Designing a nanobody against ribonuclease VapC

The target is VapC, a bacterial ribonuclease, with this sequence: MAFVLDCSVALAWVLPDEGNAYADGLLDRLVAEGAVVPPVWPLEVGNVLLTALRQRRIRQTELEPIIERLERLPIEIDIGATDHALAAVLVLAGQHGLTTYDASYLDLAQRRKLPLATLDKKLRAACLAAKVEVL

The binder is a nanobody that starts as: QVQLQESGGGLVQAGGSLRLSCAASGRTDDIHLMAWFRQTPGKEREFVAAINLSSGRLLYADSVKGRLTISRGNAKNTVSLQMNVLKPDDTAVYYCAALTKQGYYLALYWGQGTQVTVSS

Here is the predicted structure of the unmutated complex.
């Protein structure tokens, strides 16, 4: 059974100053079962990488290798959103005090009936309130 | 870089057994996990089994549990897949995979695959 992968967990695998035991503990599951992400995920990853570059946490020469490593992982982008996905995401965001980006992860987990992996405390709390398994 | 070489595929009758082997070479000190996947034509690759080389933890797909067994091989950085009570549904190309981890550098490598054919 796949899991919904929050951007924060993926970045912990590839950024030099973000490693942690929680993210590392998900590696076996990632390889075995794969992960699913909402369509906003590549833009979130891109924004974090660009910020890390500007803050000199990574060098320009490291950017392409990081992207290549992420692209080779078994991460599926969920392109099957419905015409009413915006409304569903906005309702969840309002209900749980989330950004629409974070709410898109919760929405995906609910629609696909999948657990969610995240380092974000607000998103974890929203999962518990919404009866979504948080890893 | 890690290179993976599968072996042990072939033709076997239903109810029979095969043992697949995968040997890793290159920069093998960083291998965290080795795994077997399989693929039939027209379908996506399907997870079969994995062994975490650090902890010894084993993972299995529900469809193969009890019939297929992953273990460390006799040689360093080798894993085996013992396949028992084989069914025609087990017919596939079997791929070895290795996940390497060196601090925050994570990479997934694939072998070329070995064909397993189970006849009725």
């Amino acid at each position: 059974m796949a899991f919904v992968l929050d951007c924060s967990v993926a970045l912990a695998w590839v950024l030099p100053d973000e490693g942690n035991a929680y993210a590392d503990g998900l590696l076996d599951r990632l390889v075995a079962e794969g992960a699913v992400v909402p369509p906003v995920w590549p833009l979130e990853v891109g924004n974090v990488l660009l910020t890390a570059l500007r803050q000199r946490r990574i060098r320009q020469t490291e950017l392409e290798p990081i992207i290549e490593r992420l692209e080779r992982l078994p991460i599926e982008i969920d392109i099957g959103a419905t015409d009413h996905a915006l409304a569903a995401v906005l309702v969840l965001a309002g209900q749980h005090g989330l950004t629409t980006y974070d709410a898109s992860y919760l929405d995906l987990a609910q629609r696909r009936k999948l657990p969610l992996a995240t380092l974000d405390k607000k998103l974890r709390a929203a999962c518990l309130a919404a009866k979504v398994e948080v890893l | 870089q890690v290179q993976l070489q599968e072996s042990g595929g072939g033709l076997v009758q239903a109810g029979g057994s095969l043992r697949l082997s995968c040997a890793a070479s290159g920069r093998t000190d960083d291998i965290h996990l080795m795994a077997w996947f399989r693929q039939t034509p027209g379908k996506e690759r399907e997870f079969v089994a994995a062994i975490n080389l650090s902890s010894g933890r084993l993972l299995y797909a529900d469809s193969v549990k009890g019939r297929l067994t992953i273990s460390r091989g006799n040689a360093k950085n080798t894993v085996s897949l013992q396949m028992n009570v084989l069914k025609p549904d087990d017919t596939a190309v079997y791929y070895c995979a290795a996940l390497t981890k060196q601090g925050y550098y994570l990479a997934l490598y694939w072998g070329q695959g070995t064909q397993v054919t189970v006849s009725s």

The site on VapC is mostly helical, combining nonpolar Trp13, Leu27 and Val31 with charged Asp24, Asp28, Arg69 and Arg72, while loops supply Leu15, Pro16 and Leu73. Numbering is sequential along each chain and follows no antibody scheme. Every structure and binding outcome here is a prediction from a modelled interface, not a measurement.

Does changing the binder's Leu33 to Asn in CDR1 and Leu106 to Arg in CDR3 sacrifice binding strength? Yes, predicted strength falls sharply. Leu33 originally rests against target Asp28 and Val31, and Leu106 against target Trp13, Leu27 and Leu73. The mutant cannot be placed reliably on VapC. Polar side chains probably suit these largely nonpolar patches poorly, though neither substitution can be blamed alone.

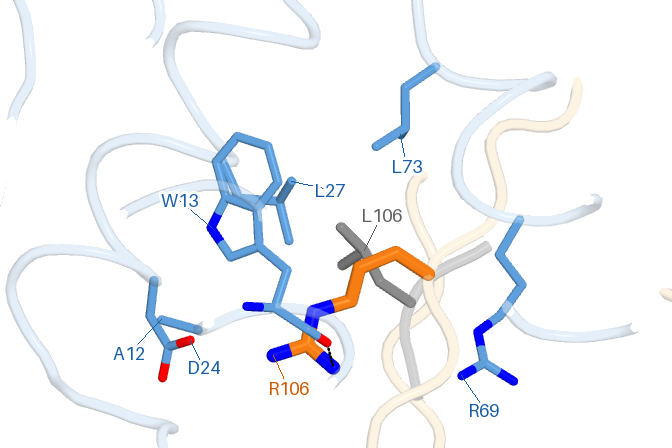
Leu106 to Arg is shown near target Trp13, Leu27 and Leu73, with the old side chain gray, the new one orange and target residues blue. Throughout, dashed lines are the polar contacts of just the one model drawn; the text counts only contacts that most of the models share.

Is Tyr104 to Gly in CDR3 a favourable change? Yes, it is predicted to be favourable, and this mutant becomes the current lead. Tyrosine lies against target Leu15 and Pro16, whereas glycine only grazes Trp13 and Leu15. However, binder Leu106 gains a backbone-to-backbone hydrogen bond with target Trp13, and binder Tyr105 and Leu59 now meet target Pro16 and Ala32, respectively. Losing the side chain may let the loop settle closer.

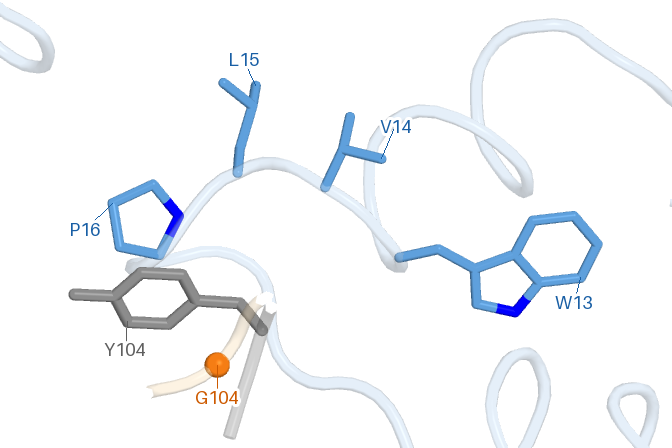
Tyr104 to Gly is shown with target Trp13, Leu15 and Pro16.

Does Lys101 to Arg in CDR3 hurt binding? No, predicted binding is essentially unchanged, and the current lead keeps lysine. Both side chains form a salt bridge with target Asp24, so lysine's additional packing there seems to matter little.

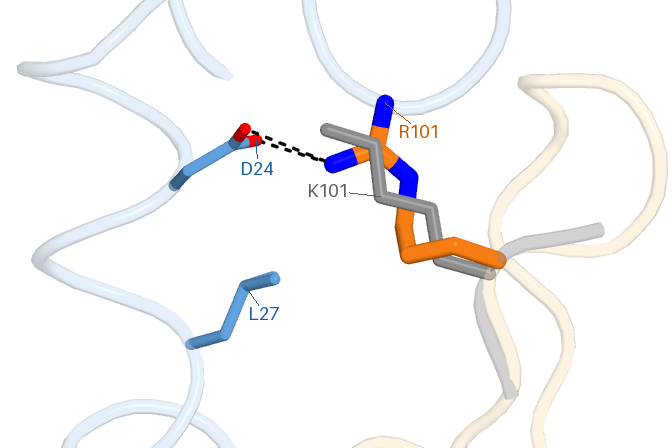
Lys101 to Arg is shown with target Asp24 and Leu27.

Does Gly104 to Leu sacrifice binding strength? Yes, the predicted loss is large. Leucine presses against target Val14, Leu15 and Pro16, but the contacts that came with glycine disappear, including the backbone bond to target Trp13. A bulky side chain here apparently gains local contact at its neighbours' expense.

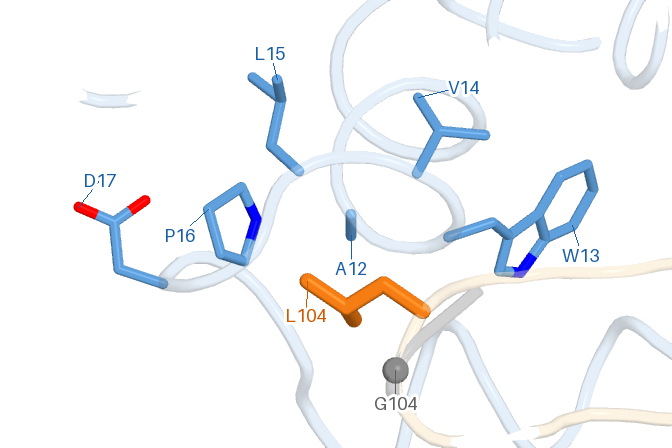
Gly104 to Leu is shown with target Val14, Leu15 and Pro16.

Could Leu106 to Ile be a favourable change? Yes, predicted binding improves, making this the current lead. Isoleucine keeps leucine's packing against target Trp13, Leu27 and Leu73 and its backbone hydrogen bonds to Trp13 and Arg69, while binder Leu59 loses touch with target Ala32. The differently branched side chain may fit better, but the contacts do not explain the gain.

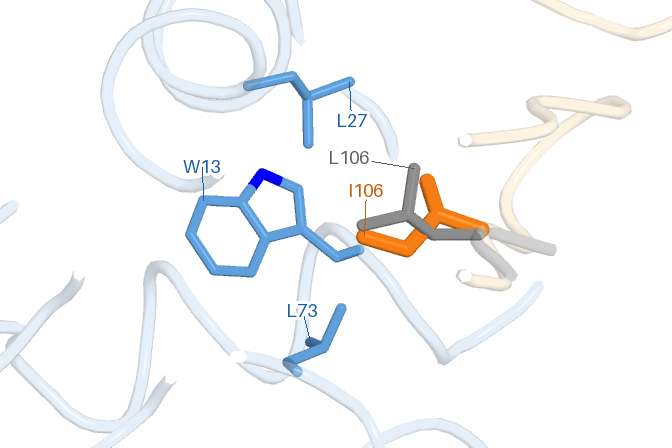
Leu106 to Ile is shown with target Trp13, Leu27 and Leu73.

Does combining Ser54 to Arg in CDR2 with Lys101 to Tyr hurt binding? No, it helps predicted binding greatly, and both substitutions enter the current lead. Position 54 makes no lasting target contact in either form. At 101, tyrosine trades the salt bridge with target Asp24 for a hydrogen bond and lies against target Trp13 and Leu27. Binder Tyr105 loses contact with target Val14 but gains a backbone-to-backbone bond with Trp13. A ring tipped with a hydroxyl plausibly suits this mixed surface, although the effects of the two substitutions are not separated.

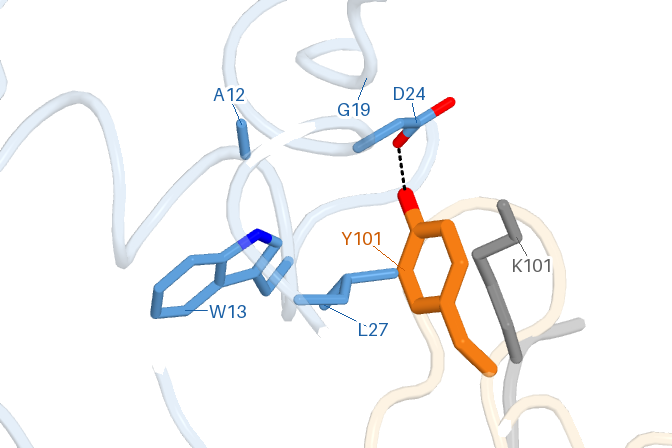
Lys101 to Tyr is shown with target Trp13, Asp24 and Leu27.

Do Leu99 to Ile and Leu108 to Val, both in CDR3, sacrifice binding strength? Yes, predicted strength drops steeply. In the current lead, Leu99 sits against target Leu27 and Val31, and the backbone of Leu108 hydrogen-bonds to target Arg72. The mutant has no dependable bound arrangement. Both new residues branch next to the backbone, which might disturb the loop, but either or both could be responsible.

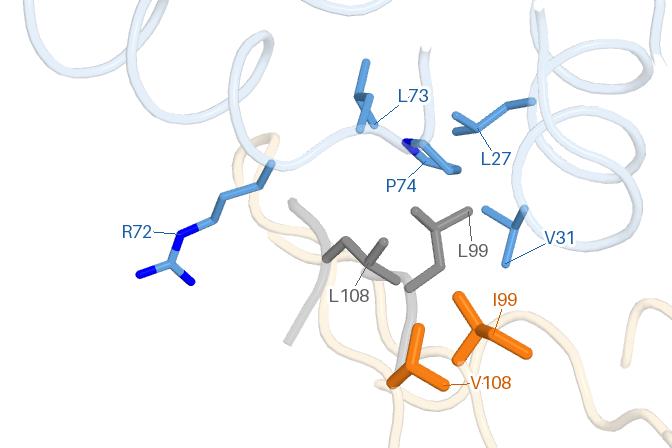
Leu99 to Ile and Leu108 to Val are shown with target Leu27, Val31 and Arg72.

Is Tyr101 to Arg, together with Ile106 to Val, favourable for binding? No, the pair is predicted to be unfavourable. Arginine restores a salt bridge to target Asp24 but lacks the ring's contacts with Trp13 and Leu27, while valine loses target Leu73 and the bond to Arg69. Binder Tyr105 also gives up its bond to target Trp13, and binder His32 its contact with target Leu27. The charge pair seems too little to offset these losses.

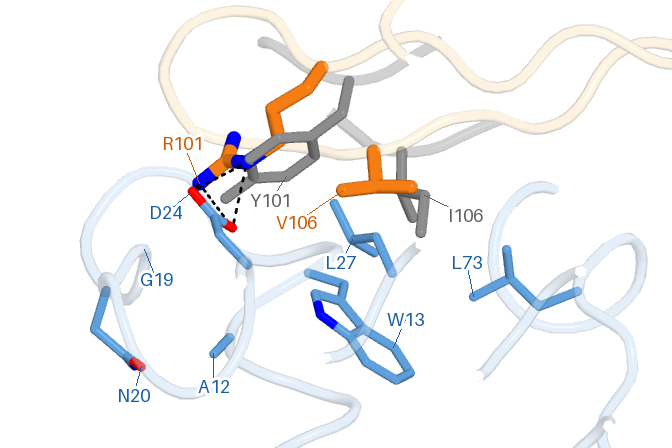
Tyr101 to Arg and Ile106 to Val are shown with target Trp13, Asp24, Leu27 and Leu73.

Does Leu108 to Ile hurt binding? Yes, it hurts predicted binding badly. The backbone hydrogen bond to target Arg72 disappears, leaving isoleucine just brushing Arg72 and Leu73. Binder Ile106 loses target Leu27, although binder Tyr101 adds packing against target Asp24. Branching beside the backbone may shift this stretch of the loop, which would also fit the earlier mutant containing Val108.

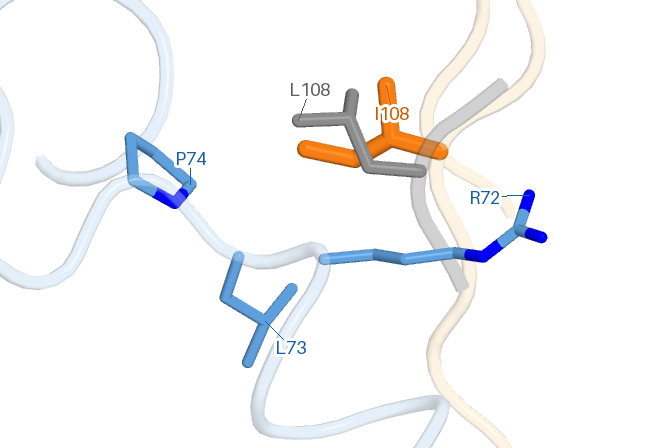
Leu108 to Ile is shown with target Arg72, Leu73 and Pro74.

Does Ile106 to Val alone sacrifice binding strength? No, predicted strength is preserved, though the current lead retains isoleucine. Valine keeps both backbone bonds and still meets target Trp13 and Leu73. It loses target Leu27, as does binder His32, while binder Tyr101 gains packing against target Asp24. This tolerance points to Tyr101 to Arg as the likely source of the loss when the two are combined.

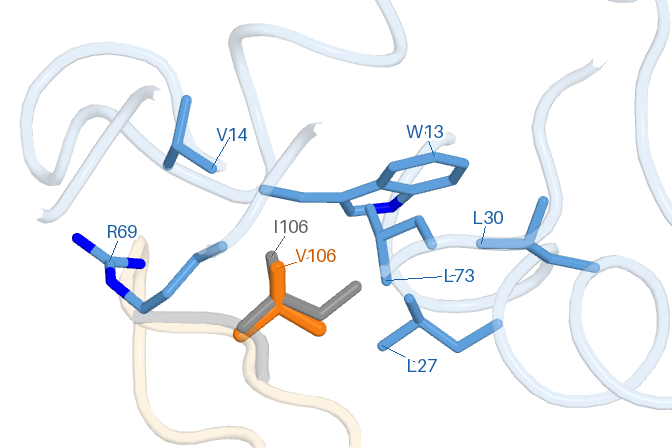
Ile106 to Val is shown with target Trp13, Leu27, Arg69 and Leu73.

Would Arg57 to Asn in CDR2 be a favourable change? It is predicted to be neutral, neither favourable nor harmful, and is not kept. Arginine only skims target Asp28 and asparagine makes no consistent contact, so there seems little to lose.

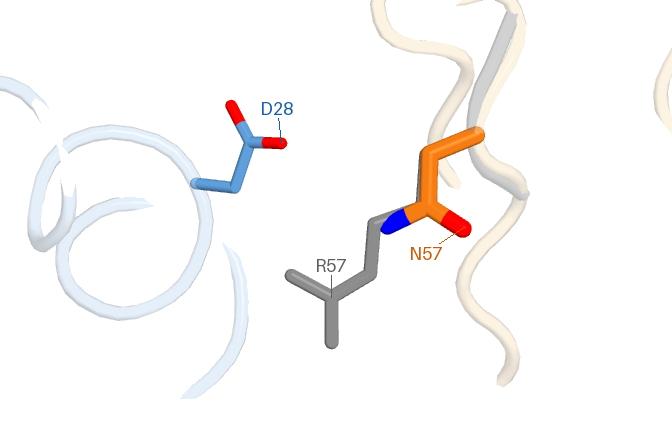
Arg57 to Asn is shown with target Asp28.

Does Tyr109 to Trp in CDR3 hurt binding? No, computed binding stays about the same, and tyrosine remains. Neither ring engages the target steadily. A salt bridge appears between binder Arg57 and target Asp28, without evident benefit.

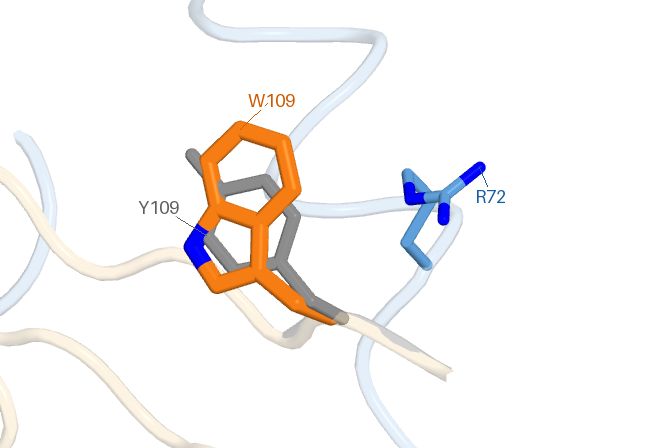
Tyr109 to Trp is shown with target Arg72.

Does Arg57 to Lys sacrifice binding strength? No, modelled strength is preserved, and the current lead stands. Lysine keeps the positive charge but loses arginine's faint contact with target Asp28. As with asparagine, the result suggests a peripheral position.

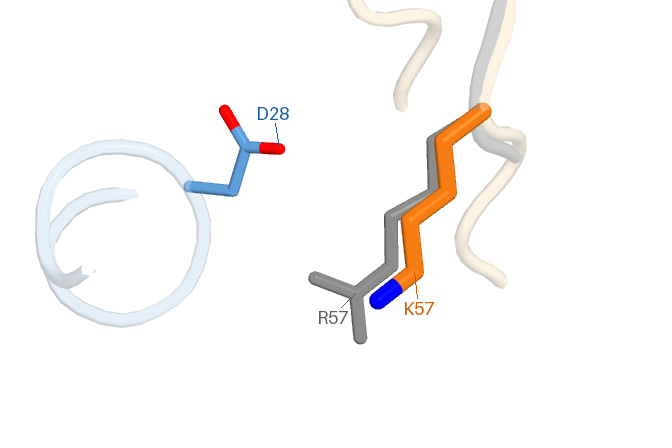
Arg57 to Lys is shown with target Asp28.

Is Ile106 to His favourable for binding? No, it is predicted to be strongly unfavourable. Isoleucine nestles among target Trp13, Leu27 and Leu73, whereas the histidine mutant finds no convincing position on VapC. A flat, polar ring probably fits poorly in a patch that accepts leucine, isoleucine and valine.

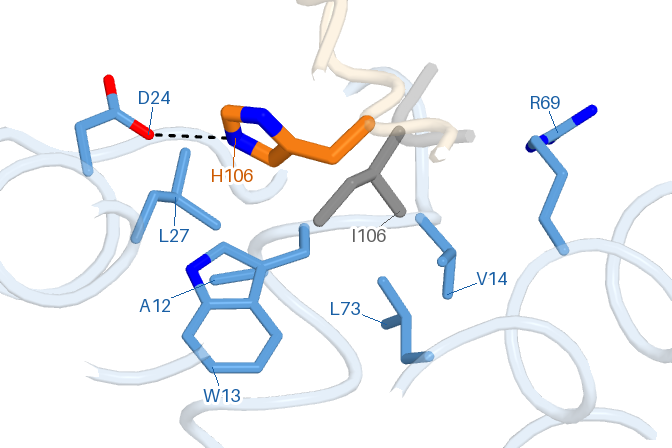
Ile106 to His is shown with target Trp13, Leu27 and Leu73.

Does Gly104 to Lys hurt binding? Yes, predicted binding is far worse. Glycine lightly touches the target from Ala12 through Pro16 and at Arg69, while lysine settles against Pro16 alone. Binder Tyr101 adds packing against target Asp24. Like tyrosine and leucine, lysine may be too bulky for position 104, or unable to adopt glycine's backbone shape.

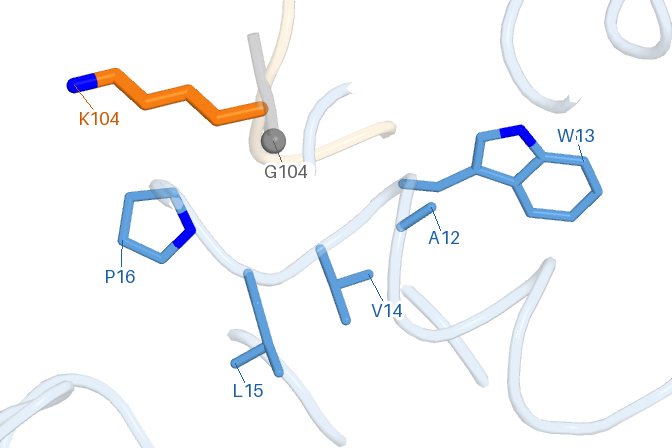
Gly104 to Lys is shown with target Ala12 through Pro16.

The best design overall carries Ser54 to Arg, Lys101 to Tyr, Tyr104 to Gly and Leu106 to Ile. Its interface is modelled with confidence, and it is predicted to bind far better than the starting nanobody. Its sequence is: QVQLQESGGGLVQAGGSLRLSCAASGRTDDIHLMAWFRQTPGKEREFVAAINLRSGRLLYADSVKGRLTISRGNAKNTVSLQMNVLKPDDTAVYYCAALTYQGGYIALYWGQGTQVTVSS

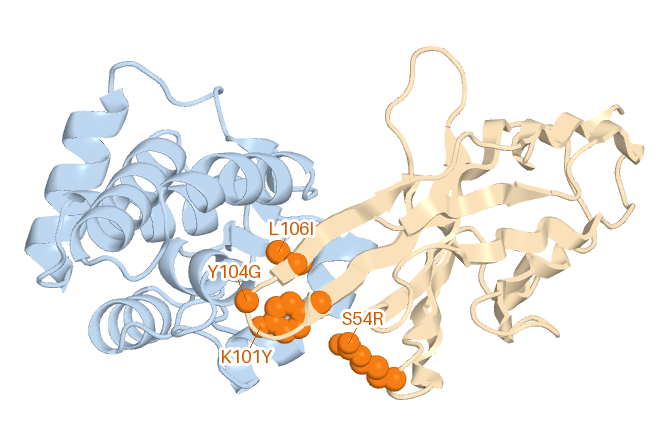
The final complex shows VapC in pale blue and the nanobody in pale orange, with substituted side chains as orange spheres.

Against VapC, the predictions favour a CDR3 that covers target Trp13, Leu27 and Leu73 while its backbone hydrogen-bonds to Trp13, Arg69 and Arg72. In the binder, this means tyrosine at 101 to combine packing with a bond to target Asp24, glycine at 104, nonpolar isoleucine or valine at 106, and leucine at 108. Binder Leu33, Phe37 and Leu99 cover target Val31, and binder His32 and Asn52 hydrogen-bond to target Asp28, though none of these is tested alone. The substitutions tried at binder positions 57 and 109 make little difference. The predictions argue against bulk at 104, polar side chains at 106, branching next to the backbone at 108, and trading the ring at 101 for a salt bridge.